# Editing a nanobody against a KaiC domain-containing protein

The target was a KaiC domain-containing protein, or possibly one domain of it, and the binder was a 113-residue nanobody. Every structure and binding effect described here came from computation, not measurement.

Target sequence: MKRKKGCLNLRNDGMISTGLPYLDKLLGGGFPKNTVILISGGPGAGKTLFSLNFLLEGAKKGEKSCYISLMENKDELLRACKGIRSLENVENYINKNFVIQGMELSENESNRTFNMKSFVNLLNQYPQIDRVVIDNVNKLLLYAADKKKYRRYFSDLVKELKKRFSCSLIICESVDTDSGNGEAYECDGVIKLSFIELEEKPKRILEVHKLRYSSFEPMVPHEFVVGKEGLKLKKTTVI

Starting nanobody: EVQLVESGGGVVQPGGSLRLSCVASRITFSSNTMAWYRQTPGNQRDWLATISARGDTYYADSVKGRFTVSRDNAKNTVYLQMNSLRPEDTALYYCRDPFRDYWGQGTLVTVSS

Predicted starting complex, target first:
């Protein structure tokens, strides 16, 4: 039997490492290239840590990573990163190939409206970014005129991200799969982070609910551990 | 140790032109993205234009068609050619390396009759 019957070695070609080795293994190398992944979860479930770790993995590989925060200004987010032990290495990449960019929306600015043109101008300040994180979509919802316009904004955002970046994460604060406004449908993938009580101890859980362009069948919850050396996805299932 | 120094600011009448320069020291300029910003009193710095290491250019809508960013890597210099100047273009103009977050001291442009 010939080994060259048109089967190319595509192992990790076009795949973007998640920064979690076991998750990469489960996904056949990581996230497919040019995808947008929704990171959903309640308070304290690890969405920010997961997303910063994803960007740090890119920066370690020499990629350009950008964290766009709608929640805090740049200085506040940098302070938060310095306070998180598992993300100490982020400082080695800040002001090199890891950018944290705040985008504040003030309630006192009566005519200031978030729109796609303003967002594109922000992106154009940093050409050739490889990985991006948007933190978070709930802020966009607060500033939309109604749910229909929000759905249009979100759809246009996903389209723009897929066109520009190797892989993008969108953070959604929710105990459900999304905010109830269709985000999970629009994205190429959905990862849900949650707390559950297991053996009378709270544990962080990661589930892959959806991933387009992948043969991975995500059905099993895994423990997501935040330790002194960083973040880790355990090989054993919790349920 | 990295220094960015803007020059070329001054007073000009509406409809006039100015060319700003930004000279960089102690970096390999040809590999860097460079950008121009401006600031009016009491406001955040506004992004105007970016030029990538490869020479690709990007402009804010407020200046597109009037301003042109360019670079001379042999001189470690980035330029902002400003044409058809308006009174609202009056500001302190900065160059920046956006990935390394280096800023110049700024050069003042005043557009008044």
């Amino acid at each position: 039997m010939k080994r060259k019957k048109g089967c190319l070695n595509l192992r990790n070609d076009g795949m973007i490492s998640t920064g979690l080795p076991y998750l990469d293994k489960l996904l056949g190398g990581g996230f497919p290239k040019n995808t947008v992944i929704l990171i959903s979860g309640g308070p304290g479930a690890g969405k920010t840590l997961f997303s910063l770790n994803f960007l740090l993995e890119g920066a370690k590989k020499g990629e350009k990573s950008c964290y766009i925060s709608l929640m805090e200004n740049k200085d506040e987010l940098l302070r938060a990163c310095k306070g998180i032990r598992s993300l100490e290495n982020v400082e080695n990449y800040i002001n090199k190939n890891f950018v944290i960019q705040g985008m504040e929306l003030s309630e006192n600015e009566s005519n200031r409206t978030f729109n796609m043109k303003s967002f594109v101008n922000l992106l154009n300040q940093y050409p050739q970014i490889d990985r991006v994180v948007i933190d978070n979509v709930n802020k966009l919802l607060l500033y939309a005129a109604d749910k229909k316009k929000y759905r249009r904004y979100f759809s246009d955002l996903v389209k723009e991200l897929k066109k520009r970046f190797s892989c993008s994460l969108i953070i959604c604060e929710s105990v459900d799969t999304d905010s109830g406004n269709g985000e999970a449908y629009e994205c190429d993938g959905v990862i849900k982070l949650s707390f559950i009580e297991l053996e009378e101890k709270p544990k962080r859980i990661l589930e892959v609910h959806k991933l387009r362009y992948s043969s991975f069948e995500p059905m099993v919850p895994h423990e997501f551990v935040v330790g002194k050396e960083g973040l880790k996805l355990k090989k054993t299932t919790v349920i | 140790e990295v220094q960015l120094v803007e020059s070329g600011g001054g007073v000009v009448q509406p409809g006039g032109s100015l060319r700003l320069s930004c000279v960089a020291s102690r970096i390999t300029f040809s590999s860097n993205t460079m950008a121009w910003y401006r600031q009016t009193p009491g406001n955040q710095r506004d992004w105007l234009a970016t030029i990538s290491a490869r020479g690709d250019t990007y402009y804010a809508d407020s200046v597109k068609g009037r301003f042109t960013v360019s670079r001379d890597n042999a001189k470690n210099t980035v330029y902002l050619q400003m044409n058809s100047l308006r009174p609202e273009d009056t500001a302190l103009y900065y160059c920046r390396d956006p990935f390394r977050d280096y800023w110049g001291q700024g050069t003042l442009v005043t557009v008044s009759s």

Numbering runs sequentially along each chain, without an antibody scheme. The site on the target spanned a helix carrying K117, N121, N124 and Q125, the following loop from Y126 to I129, and nearby strand and loop residues around K64 and V99.

The nanobody's framework met the helix, with Y37 hydrogen-bonded to target Q125, W47 lying against N121, N124 and Q125, and D61 forming a salt bridge with K117. Its three binding loops, CDR1 to CDR3, gathered around target Y126 and P127. Each trial edited the best nanobody so far, called the working design, and was compared with it.

## 1. P98M

The nanobody's P98, in CDR3, rested against target Y126. P98M appeared detrimental to predicted binding.

Methionine reached target Q125 as well as Y126, but the nanobody's R96 lost its hydrogen bond to Y126, and F99 lost contact with the same tyrosine. Proline restricts the backbone, so it probably held these neighbors in position. P98 stayed.

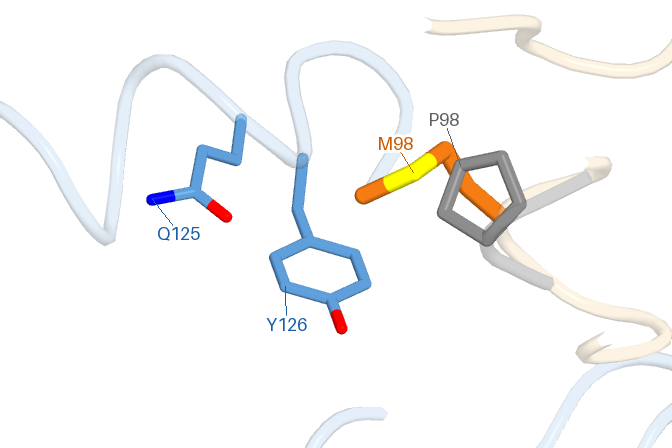
P98M beside target Q125 and Y126, with the old side chain in gray, the new one in orange and target residues in blue. The close-ups each come from a single predicted structure, whose polar contacts are dashed; some don't hold up in repeat predictions, and the text doesn't count them.

## 2. F99W

F99, also in CDR3, lay against target K64, V99, Y126 and I129. With F99W swapped in, the nanobody ended up a stronger binder in the model.

Tryptophan kept those contacts and added target S65, N97 and F98. Its larger ring system likely covered this partly hydrophobic patch more fully. F99W entered the working design.

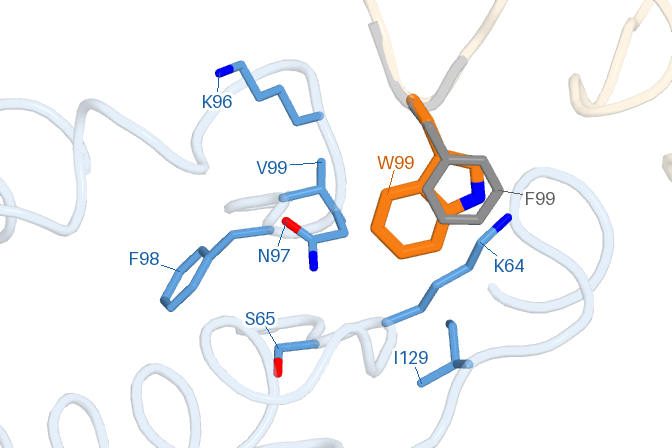
F99W with target K64, S65, K96, N97, F98, V99 and I129.

## 3. D101R

D101 in CDR3 only grazed target N95. In the computational screen, D101R was predicted to weaken binding greatly.

Arginine packed against N95 and hydrogen-bonded to it, but brought a positive charge near target K74. The bond from nanobody R96 to target Y126 disappeared, and the nanobody's T50 moved its hydrogen bond from the backbone of target N124 to that of Q125. This rearrangement may have outweighed the local gains, with repulsion possibly adding to the cost. D101 was kept.

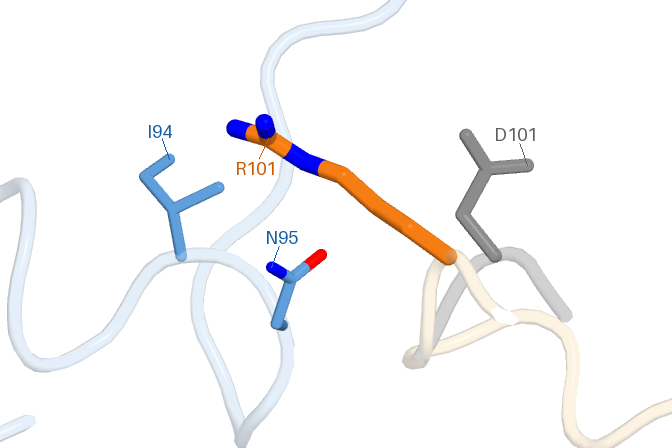
D101R with target I94 and N95.

## 4. S52W

S52 in CDR2 sat against target P127. The S52W variant was expected to lose much of its affinity.

The model could not place this nanobody reliably, leaving no contacts to interpret. Plausibly, tryptophan was too bulky for a spot so close to the target loop. Serine remained.

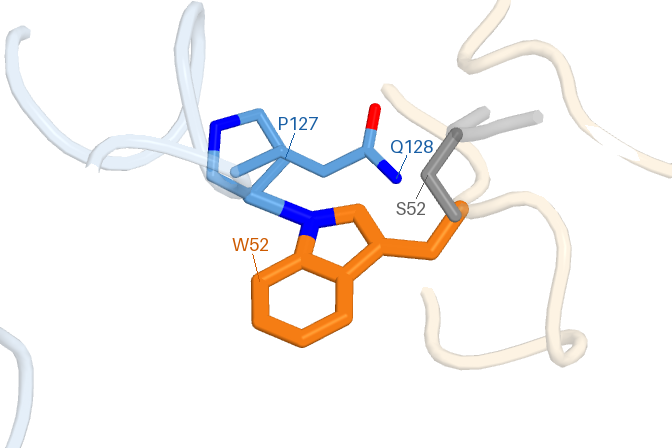
S52W near target P127 and Q128.

## 5. Y58H

Y58 in CDR2 leaned on target N124 and P127. In the model, Y58H appeared to harm binding.

Histidine touched both residues too, so the contacts alone did not explain the loss. Its smaller, more polar ring may have covered them less well. The edit was dropped.

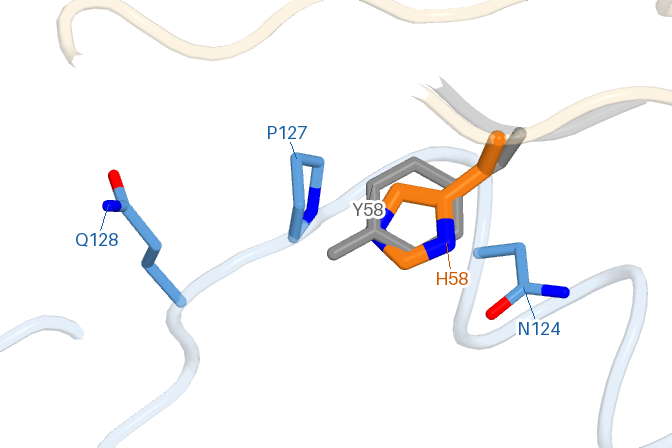
Y58H with target N124, P127 and Q128.

## 6. Y58Q

Y58Q replaced the same tyrosine, lying over target N124 and P127, with a flexible amide. The swap left the nanobody a weaker predicted binder.

Glutamine touched only N124, and nanobody T50 lost its bond to that residue's backbone. Together with histidine, this suggested that the site suited a broad aromatic face. Y58 stayed.

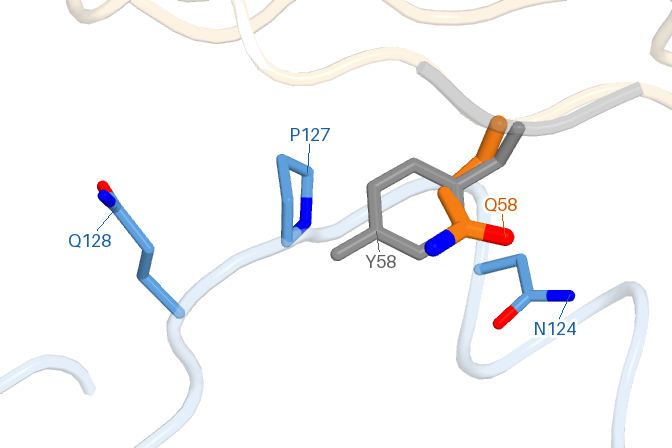
Y58Q with target N124, P127 and Q128.

## 7. P98L

P98L put leucine in place of the CDR3 proline that contacted target Y126. The screen predicted a large drop in binding.

No dependable pose emerged. Leucine, like methionine, is hydrophobic but lacks proline's ring, again suggesting that loop shape mattered more here than added greasy surface. Proline was retained.

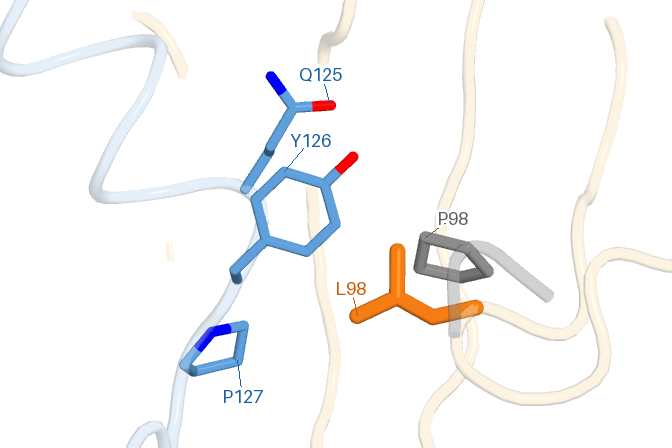
P98L near target Q125, Y126 and P127.

## 8. T50I

T50 in CDR2 hydrogen-bonded to the backbone of target N124 and touched P127. The T50I variant was predicted to have far lower affinity.

Its position on the target was uncertain. Isoleucine branches like threonine but is larger and has no hydroxyl, so crowding, the missing bond or both could have been responsible. T50 stayed.

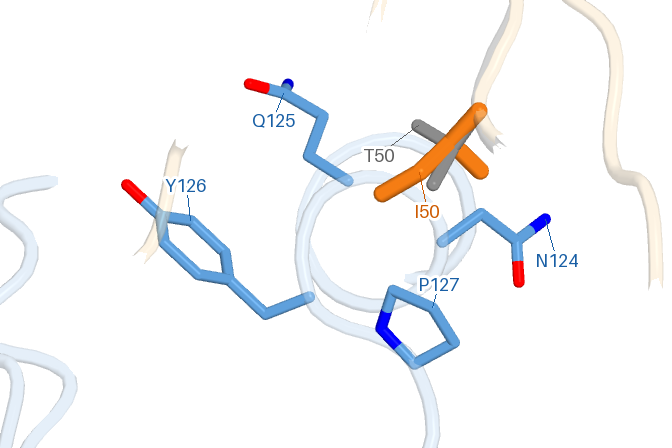
T50I, laid onto the earlier design's pose, with target N124, Q125, Y126 and P127.

## 9. W99I + R100I

In CDR3, W99 covered the patch around target K64, V99, Y126 and I129, while R100 brushed target N95. W99I + R100I appeared unfavorable for modelled binding.

I99 reached only target V99 and I129, and I100 packed against N95 and K96. The nanobody's T33, S52 and A53 gained contacts with target Q128, but R96 lost its bond to Y126. Reduced coverage at position 99 was a plausible cause, although the edits were not tested separately. Neither was kept.

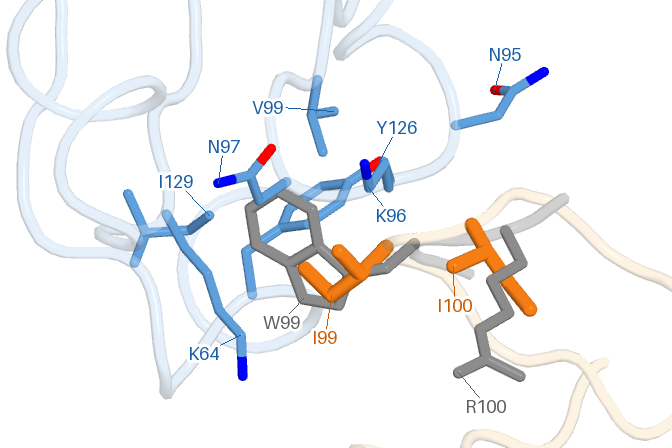
W99I + R100I with target K64, N95, K96, N97, V99, Y126 and I129.

## 10. S52V

S52V changed the CDR2 serine beside target P127. With valine in place, the nanobody came out as a weaker binder in the prediction.

Valine touched both P127 and Q128 of the target, so the extra contact brought no net benefit. As with tryptophan, a side chain larger than serine may have fitted poorly. The working design was unchanged.

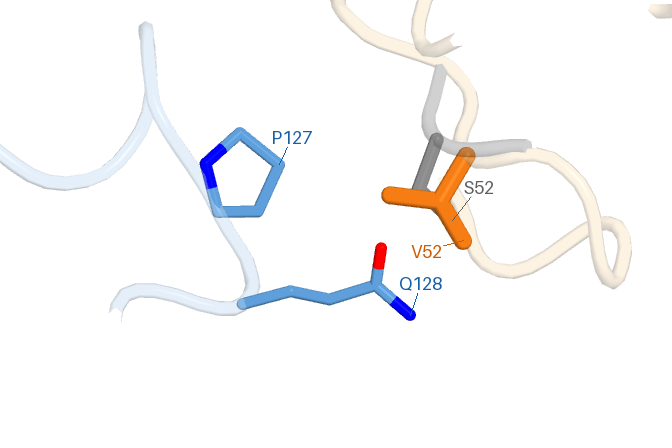
S52V with target P127 and Q128.

## 11. T33A + A53T

T33 in CDR1 touched target P127, while A53 in CDR2 had no consistent target contact. In the screen, T33A + A53T was predicted to strengthen binding.

A33 still met P127, and T53 formed a hydrogen bond with target Q128. Threonine's hydroxyl suits a polar partner such as glutamine, and alanine may have eased the fit against the proline, but the gain could not be assigned to either edit. Both were carried forward.

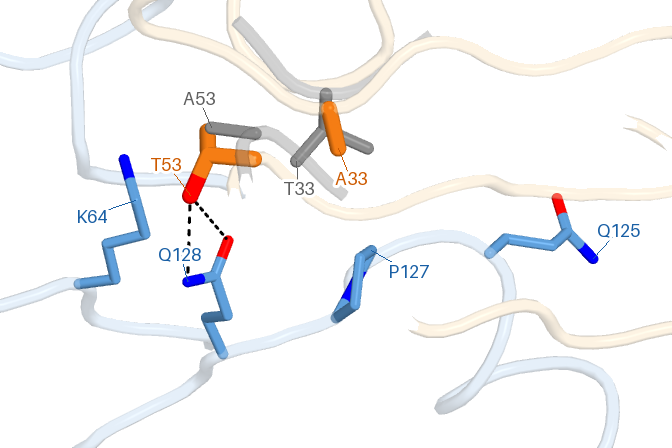
T33A + A53T with target K64, Q125, P127 and Q128.

## 12. D101Y

D101Y replaced the CDR3 aspartate that lightly touched target N95. This variant was expected to lose a great deal of affinity.

Tyrosine packed against N95 and bonded to it through the backbone. As with arginine, nanobody R96 lost its bond to target Y126, and T50 switched from target N124 to Q125. Since tyrosine is uncharged, repulsion could not explain both results. More likely, losing aspartate or adding bulk unsettled CDR3. D101 remained.

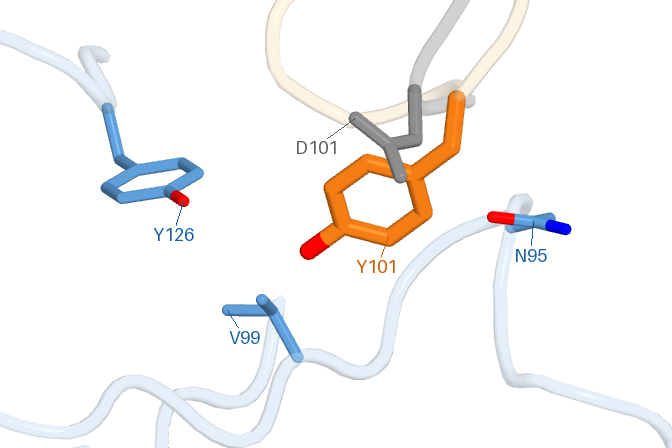
D101Y with target N95, V99 and Y126.

## 13. T50R

T50R altered the CDR2 threonine that touched target P127 and bonded to the backbone of N124. The edit appeared severely detrimental to computed binding.

Again the model found no trustworthy placement. Arginine can donate hydrogen bonds, but like isoleucine it is larger than threonine, suggesting that this position needed a compact side chain. Threonine was kept.

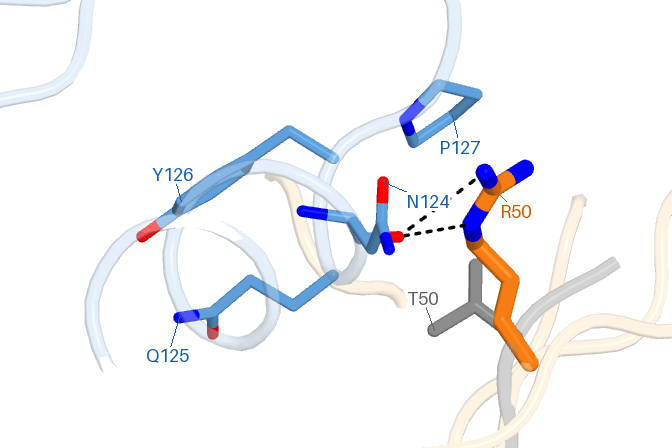
T50R near target N124, Q125, Y126 and P127.

## 14. S52T

By now, S52 in CDR2 touched both P127 and Q128 on the target. Swapping in S52T gave a weaker predicted binder.

Threonine kept both contacts and still offered a hydroxyl, so there was no obvious loss. All three replacements were larger than serine, making limited room the simplest inference. S52 stayed.

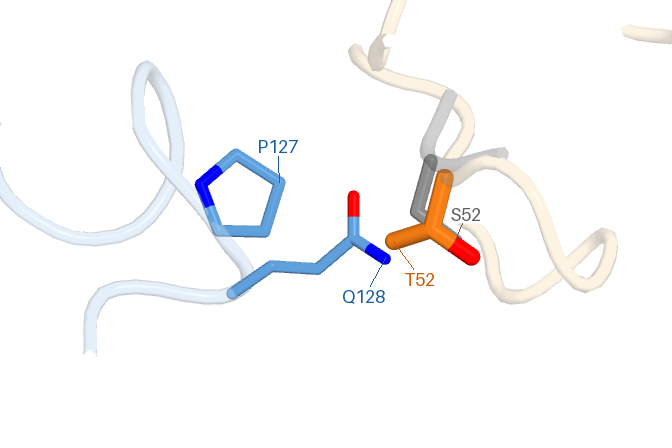
S52T with target P127 and Q128.

## 15. N32E

N32 in CDR1 made only glancing contact with target K64. The screen predicted that N32E would improve binding.

Glutamate had no persistent target contact, so no salt bridge accounted for the gain. Elsewhere, nanobody T53 added a backbone hydrogen bond to target Q128, and W99 gained a bond to the backbone of target P127. The effect may have been indirect, through a small shift in the loops or longer-range attraction to K64. N32E joined the working design.

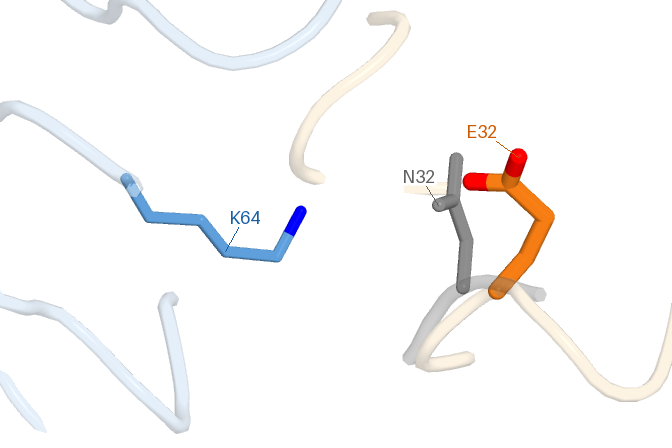
N32E near target K64.

## 16. T53Y + P98I

T53 in CDR2 hydrogen-bonded to target Q128, and P98 in CDR3 lay against target Y126. The T53Y + P98I variant was predicted to lose affinity sharply.

Y53 touched Q128 without the hydrogen bonds, I98 still met Y126, and nanobody T50 shifted from target N124 to Q125. The lost bonds and the missing proline could each have contributed, and the pair did not separate them. Both edits were discarded.

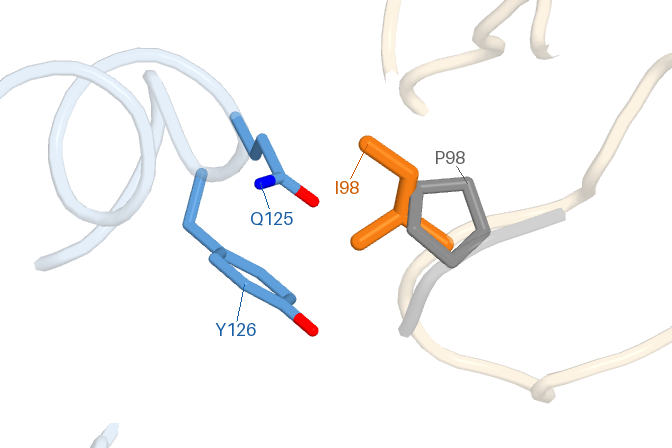
P98I with target Q125 and Y126.

## The best design

The best nanobody came from trial 15 and carried N32E + T33A + A53T + F99W. Its predicted binding was far better than the starting design's, and its interface was modelled with confidence.

Final sequence: EVQLVESGGGVVQPGGSLRLSCVASRITFSSEAMAWYRQTPGNQRDWLATISTRGDTYYADSVKGRFTVSRDNAKNTVYLQMNSLRPEDTALYYCRDPWRDYWGQGTLVTVSS

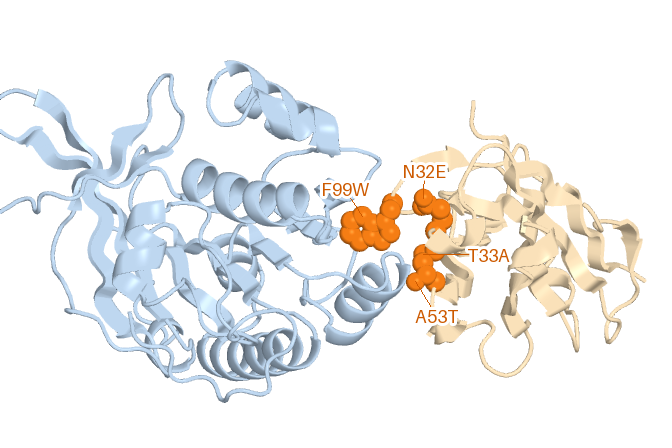
The final complex, with the target in pale blue, the nanobody in pale orange and side chains that differ from the start as orange spheres.

## What this target wants from a binder

The predictions favored close packing around the target's Y126 to I129 loop. In the nanobody's CDR3, that meant a large aromatic, W99, across the patch by target V99, a rigid P98, and R96 hydrogen-bonded to target Y126. D101 was worth keeping despite its scant contact.

In CDR2, they favored small hydroxyl-bearing residues: T50 against the backbone of target N124, S52 beside P127 and T53 bonded to Q128. Y58 supplied an aromatic face over target N124. In CDR1, acidic E32 helped, apparently indirectly, while the small A33 was supported only together with T53. Framework residues Y37, W47 and D61 met the target helix in both the starting and final models, but were never varied.

The models argued against extra bulk at nanobody positions 50, 52 and 101, replacing P98, or shrinking Y58. New contacts did not pay off in any variant that lost the bond from nanobody R96 to target Y126, or from nanobody T50 to target N124.